Engineer: The target is a Gordonia non-ribosomal peptide synthetase, possibly just one domain, and the site is mostly helical. Our binder is a nanobody, numbered sequentially rather than by an antibody scheme.

Target: MAVMMAELLEDIRRRAEATPRLVAVRLGEEVVSYGALHESITSYEAVMDRHGMSQEAAFHAGLMHCVPALTQIEGVAERNRVTSEIVAWLGRGIDGGEGRHLRAVS

Starting nanobody: QLQLVESGGGLVQAGGSLRLSCTASGSSDILGWFRQGPGKEREFVAVIIWVFGLTYYVDSVKGRFTISRDNAKNTLYLQMNSLKSEDTAVYYCAALDPSGIEFAYWGKGTRVTVSS

Structure prediction before any mutation:
Amino acid sequence: MAVMMAELLEDIRRRAEATPRLVAVRLGEEVVSYGALHESITSYEAVMDRHGMSQEAAFHAGLMHCVPALTQIEGVAERNRVTSEIVAWLGRGIDGGEGRHLRAVS
Amino acid sequence: QLQLVESGGGLVQAGGSLRLSCTASGSSDILGWFRQGPGKEREFVAVIIWVFGLTYYVDSVKGRFTISRDNAKNTLYLQMNSLKSEDTAVYYCAALDPSGIEFAYWGKGTRVTVSS
Repeated sequence: MAVMMAELLEDIRRRAEATPRLVAVRLGEEVVSYGALHESITSYEAVMDRHGMSQEAAFHAGLMHCVPALTQIEGVAERNRVTSEIVAWLGRGIDGGEGRHLRAVS
Repeated sequence: QLQLVESGGGLVQAGGSLRLSCTASGSSDILGWFRQGPGKEREFVAVIIWVFGLTYYVDSVKGRFTISRDNAKNTLYLQMNSLKSEDTAVYYCAALDPSGIEFAYWGKGTRVTVSS
């Protein structure tokens, strides 16, 4: 499913505009609102775009910046698994005209 | 202040391989390689989001170049295979500064020349 990052980022942007204080990500004691998540991603999009880099890079950099607990998870495999669950959660409602959701990968 | 030192540049025949190294004096979560060819602006080549092992490449080098990091040695690598004349450039190691959210730390560069 090749188009999911752009749809995910657009959904995050729309939710941040409509409900900026609603919780987007909860990891342990860290709670991140849609407003904060979008702001972080947007900041990294600017630098990534200036250098011709992908939206996917900006998303992951932005997520790492606003959810530092991710960097404290032991082992690269477990960090990536948890990140994939977060992505699946953030994409749970994406069904535009297609009727599809982003799929969890573990 | 984070210092970055590149090495491994040189002259190589088209189709050949070369491995660049970058030793960092401190840590950064996002590290990358950029290059500047003759008469061109500096361009992104590859980046690694170190803690996740996630890598991203400019399209022109995908499948040919591999960015990696040795955490124990605090050293960033760029393995360059199937080199082409258009890969001729000065290659720069760079690190993102999260306080300003910009690639603010740069090495002096290492020259790669690909001859036919």

Analyst: All structures and outcomes here are computed predictions, untested by experiment.

Engineer: Binder L96 rests against target Y44. What does L96P do?

Analyst: It is predicted to impair binding severely, and no reliable pose emerges. Proline probably distorts the backbone while removing leucine's packing.

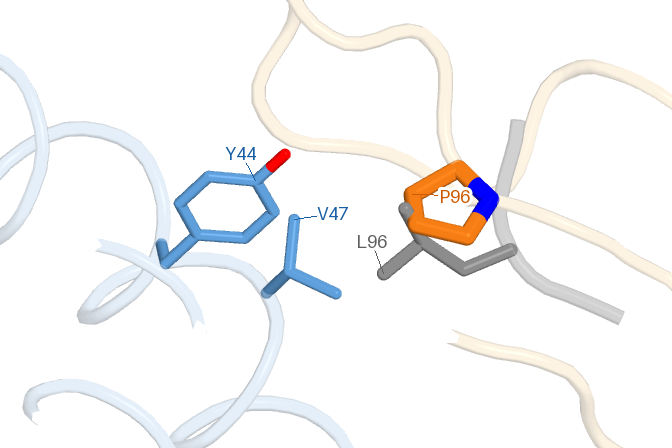
Binder L96P near target Y44 and V47, with the old side chain gray, the new orange and target residues blue. In every panel, a dashed line is a polar contact in that particular model; some don't hold up in repeat predictions, and the text doesn't count them.

Engineer: What about V47I with W50V? Binder V47 touches target M53, while W50 has no stable contact.

Analyst: The pair is favored by the calculation and becomes the template, the design that further substitutions build on. I47 reaches target M48 as well as M53. Fuller hydrophobic packing may help, but neither substitution is tested alone.

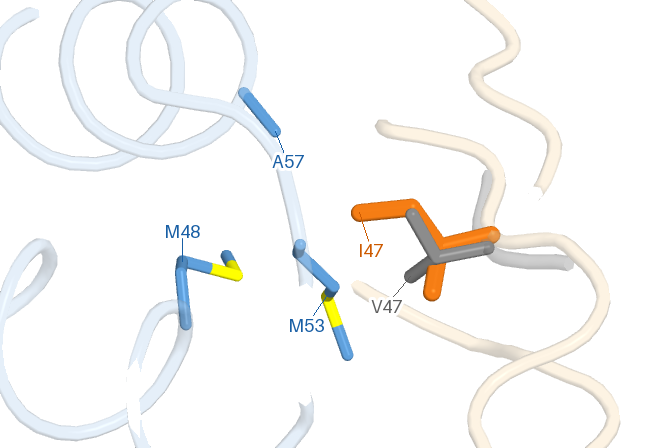
Binder V47I near target M48, M53 and A57.

Engineer: Binder F52 contacts target M64 and L70, with a backbone hydrogen bond to N80. Suppose F52S accompanies L96P, beside target Y44?

Analyst: That design is far inferior by the score and cannot be placed confidently. Proline could account for this by itself, so serine's effect is unclear.

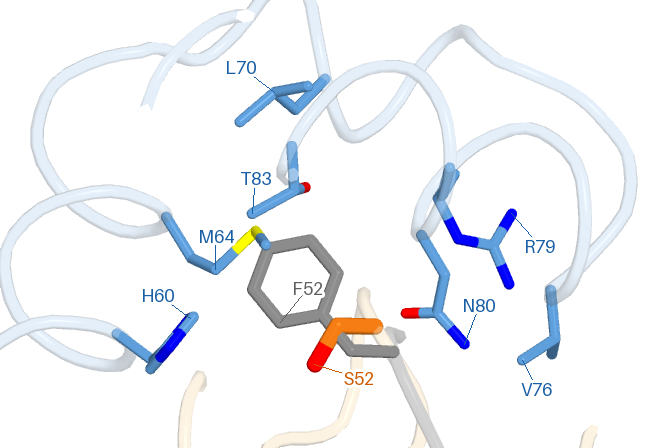
Binder F52S near target M64, L70 and N80.

Engineer: And V51K? The valine meets target M64, T71 and R79, with a backbone hydrogen bond to R79.

Analyst: The calculation disfavors it. Lysine keeps that bond but loses the R79 packing, and binder I101 leaves target S43 and Y44. A positive charge beside arginine may be unwelcome.

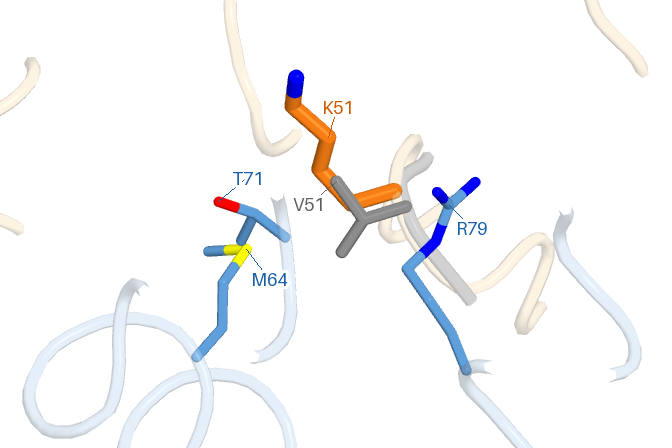
Binder V51K near target M64, T71 and R79.

Engineer: Binder D29 lies against target M64. How does D29T fare?

Analyst: It is inferior by the score. Threonine still touches M64, but binder I30 loses target A61 and binder I101 loses target Y44, suggesting an indirect cost.

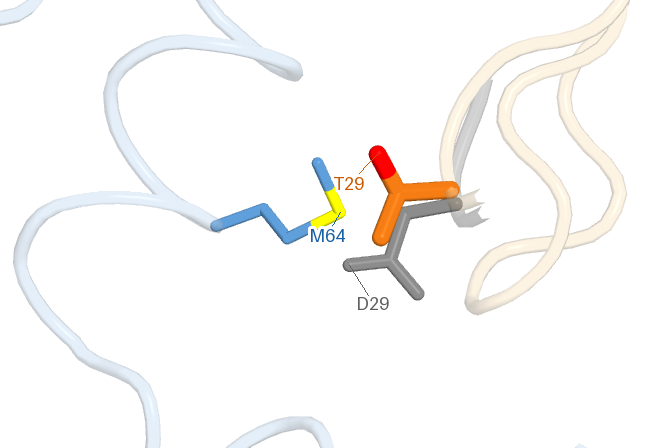
Binder D29T near target M64.

Engineer: What about P98T, where the proline grazes target Y44 and H65?

Analyst: It is predicted to improve binding and joins the template. Threonine only brushes those residues and target M64, so contacts explain little. Freeing the backbone from proline's ring may help.

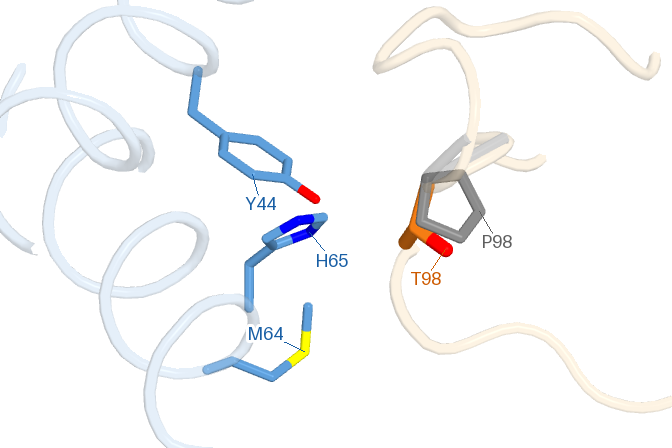
Binder P98T near target Y44, M64 and H65.

Engineer: Binder I49 sits against target H60 and A61. What follows from I49E?

Analyst: The calculation strongly disfavors it and finds no dependable pose. Burying a charge where a hydrophobic side chain fits is probably costly.

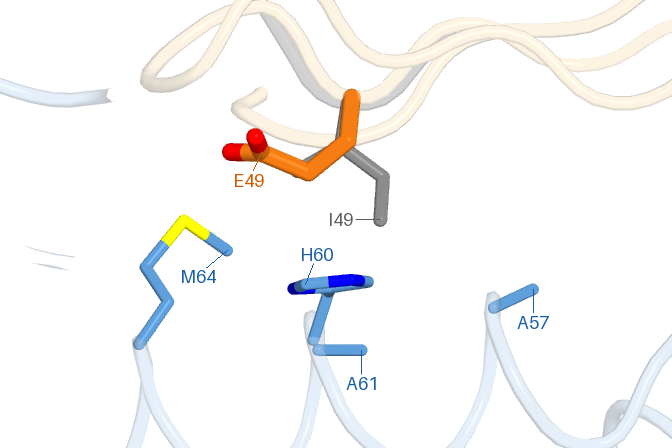
Binder I49E near target H60 and A61.

Engineer: And T98K, replacing the threonine that skims target Y44, M64 and H65?

Analyst: Predicted binding is impaired. Lysine grazes Y44 and H65, while binder I101 trades target S43 and Y44 for a backbone hydrogen bond to R50. The longer side chain may shift this loop.

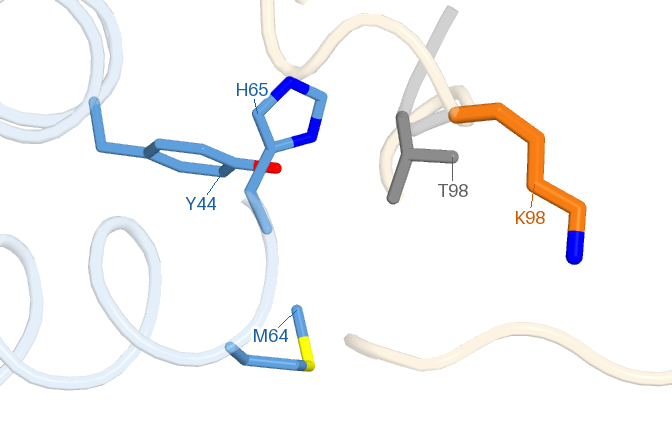
Binder T98K near target Y44, M64 and H65.

Engineer: Consider D29G with Y56I. Binder D29 touches target M64, and Y56 contacts target E56 and A57 and hydrogen-bonds to H60.

Analyst: The design is about level by the score, so the template stays. Glycine makes no lasting contact, isoleucine keeps only A57, and binder F52 gains target T83. The lost contacts may be dispensable, or the effects may offset each other.

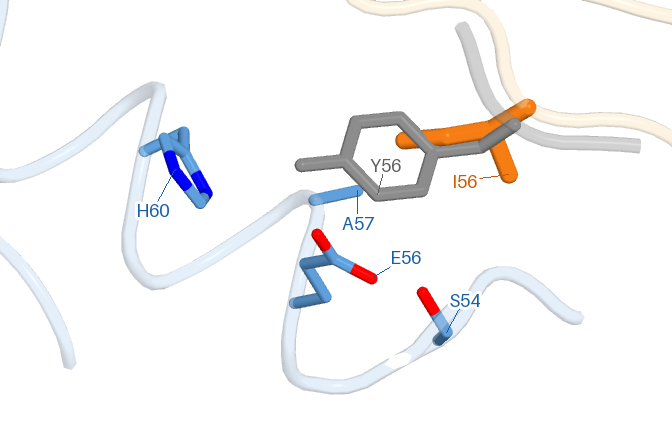
Binder Y56I near target E56, A57 and H60.

Engineer: How about F52W with E102R? Binder F52 lies among target H60, M64, L70 and R79, and E102 forms a salt bridge with target R50.

Analyst: Together they are disfavored by the calculation. Tryptophan adds packing against target N80 and T83 and a hydrogen bond to T83, but arginine loses the bridge and merely brushes target V47. Charge reversal may outweigh the added packing, though the two effects are not separated.

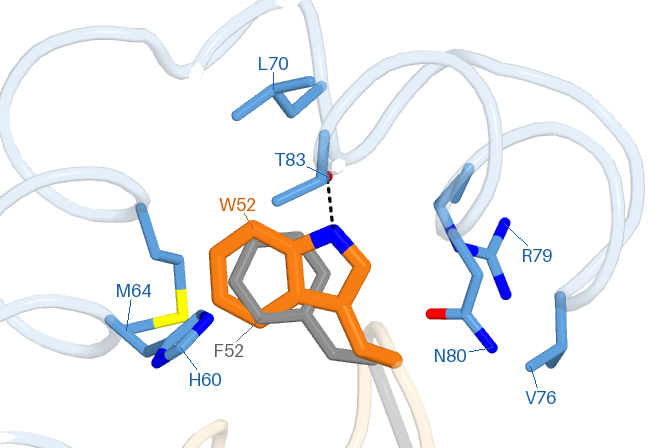
Binder F52W near target H60, M64, L70 and T83.

Engineer: What does T98S do to the light contacts with target Y44, M64 and H65?

Analyst: It is inferior by the score. Serine holds no stable contact, and binder I101 again leaves target S43 and Y44. Since proline and lysine also trail threonine, its small branched shape may suit this loop.

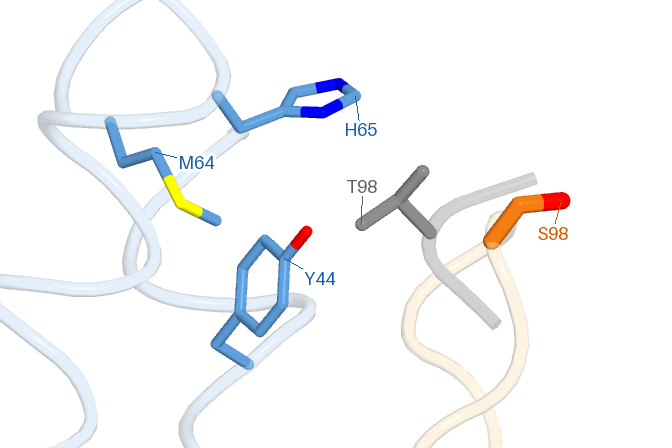
Binder T98S near target Y44, M64 and H65.

Engineer: Binder F103 nestles against target V47, H51 and M53. What about F103I?

Analyst: It is predicted to impair binding greatly. Isoleucine retains only H51, and binder I47 and I101 lose contacts too. The broad aromatic ring probably spans a patch that isoleucine cannot.

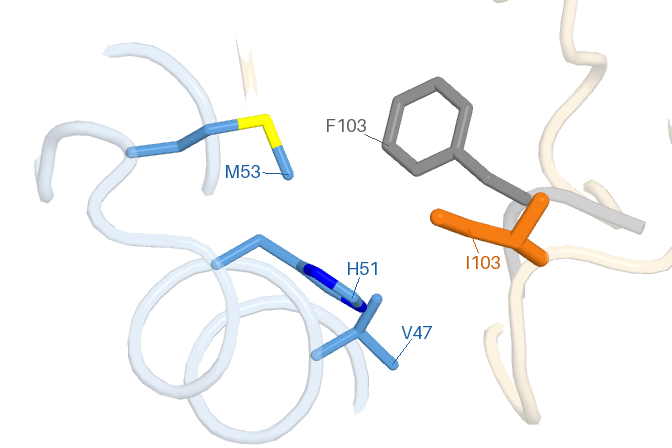
Binder F103I near target V47, H51 and M53.

Engineer: And I49T with Y56F? Binder I49 meets target H60 and A61, while Y56 touches target E56 and A57 and hydrogen-bonds to H60.

Analyst: The pair is heavily disfavored by the calculation, with no trustworthy pose. Threonine offers less hydrophobic surface, and phenylalanine lacks the bonding hydroxyl. The earlier designs at these positions point toward I49T, but only by inference.

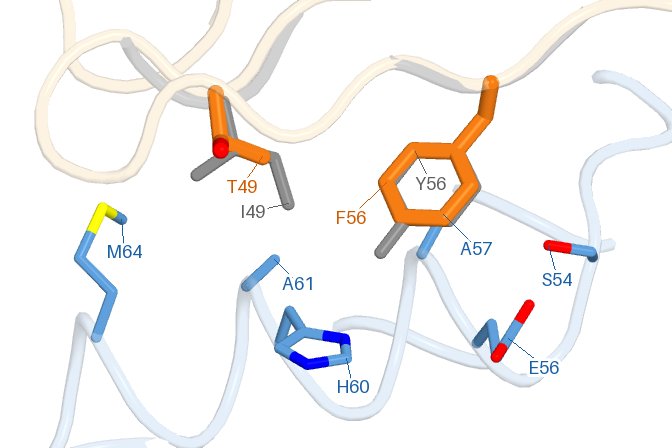
Binder Y56F and I49T laid onto the template's pose, near target E56, A57, H60 and A61.

Engineer: Take I30W with V51E. Binder I30 touches target A61 and M64, and V51 meets target M64 and T71, with its backbone bond to R79.

Analyst: By the score, this is far inferior. Tryptophan adds target M48, and glutamate forms a salt bridge with R79 but leaves M64 and T71. Binder F34, I47 and I49 also lose contacts. Either substitution might unsettle the surrounding packing.

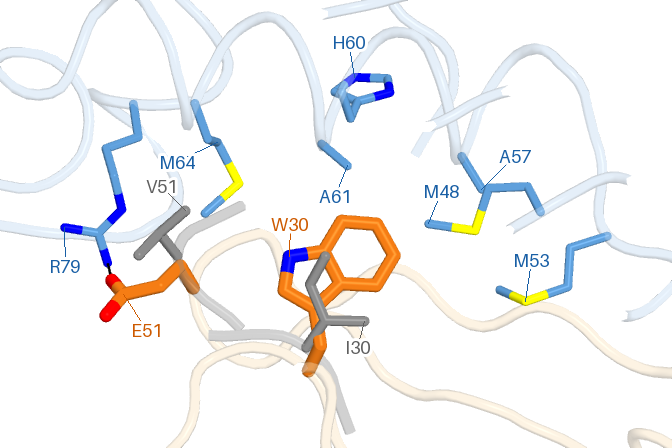
Binder I30W and V51E near target M48, A61, M64 and R79.

Engineer: Binder G53 has no consistent target contact. What does G53D do?

Analyst: The calculation favors it, and it enters the template. Aspartate only grazes target V76, so the contacts do not explain the gain.

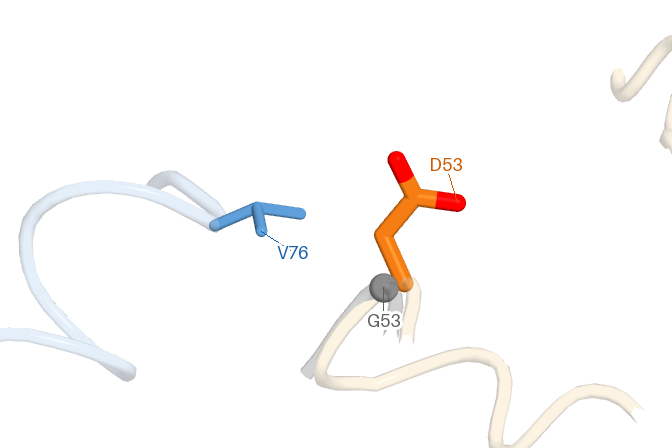
Binder G53D near target V76.

Engineer: What about T98A with E102Q? Binder T98 brushes target Y44 and H65, and E102 pairs with target R50.

Analyst: They are predicted to impair binding sharply. Alanine has no stable contact, and glutamine loses the salt bridge, just skimming target V47. Both the missing charge and an altered loop could contribute.

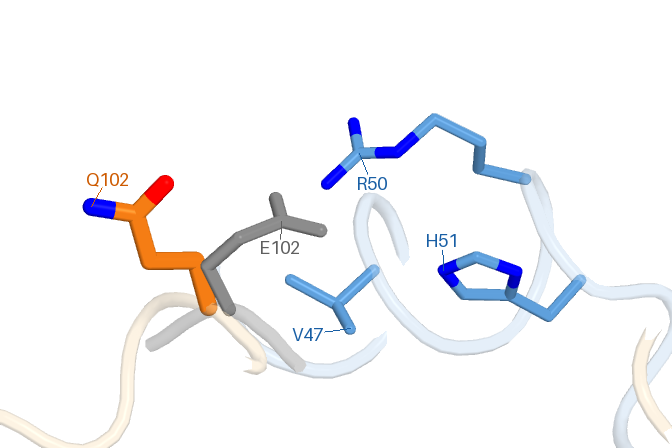
Binder E102Q near target V47, R50 and H51.

Engineer: And F103R, replacing the ring against target V47, H51 and M53?

Analyst: It is strongly disfavored by the calculation. Arginine finds no lasting contact, and binder L96 loses target Y44. As with isoleucine, losing the ring's packing is the likely cause.

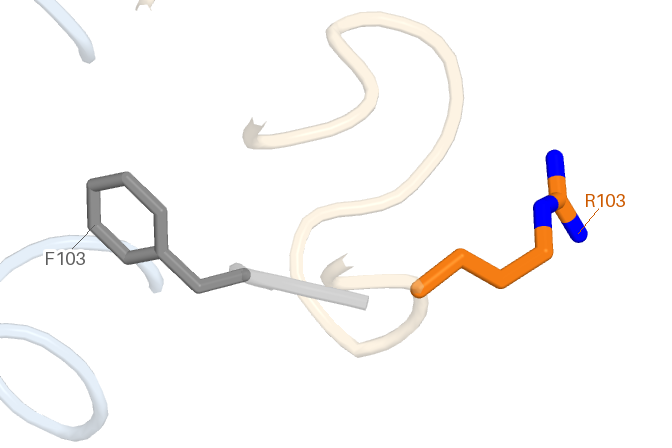
Binder F103R with the old binder laid onto the new pose and no target residue close enough to draw.

Engineer: Which design is best overall?

Analyst: The template carrying V47I, W50V, P98T and G53D is far superior to the start by the score, with a confidently predicted interface.

Its sequence is: QLQLVESGGGLVQAGGSLRLSCTASGSSDILGWFRQGPGKEREFVAIIIVVFDLTYYVDSVKGRFTISRDNAKNTLYLQMNSLKSEDTAVYYCAALDTSGIEFAYWGKGTRVTVSS

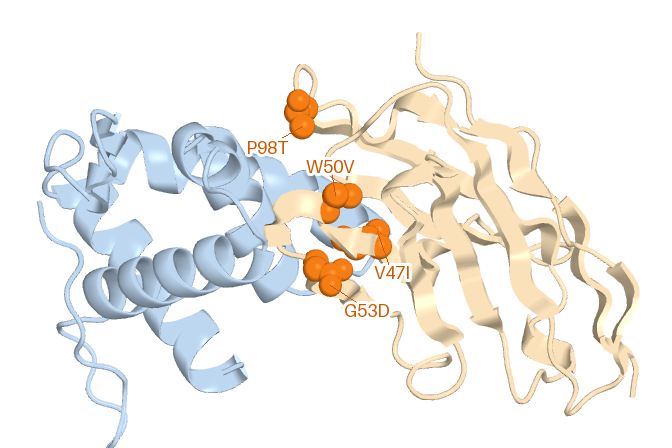
The whole final complex, with the target pale blue, the binder pale orange and side chains that differ from the start as orange spheres.

Engineer: What does this target want from a binder?

Analyst: The predictions favor hydrophobic packing along its helices. Binder F103 supplies an aromatic ring against target V47, H51 and M53, with binder F34, F44 and I47 sharing that patch. Binder I49 and L96 supply aliphatic side chains against target H60, A61 and Y44, while binder I30, V51 and F52 surround target M64.

Among polar residues, they favor threonine at binder position 98, aspartate at 53 and probably glutamate at 102, opposite target R50. Valine at binder position 50 is supported only alongside I47.

They disfavor proline at binder position 96, a charge at 49 or 51, threonine at 29 and loss of the ring at 103. Adding contacts with a bulkier side chain does not ensure better predicted binding when existing packing or a salt bridge is lost in the same design.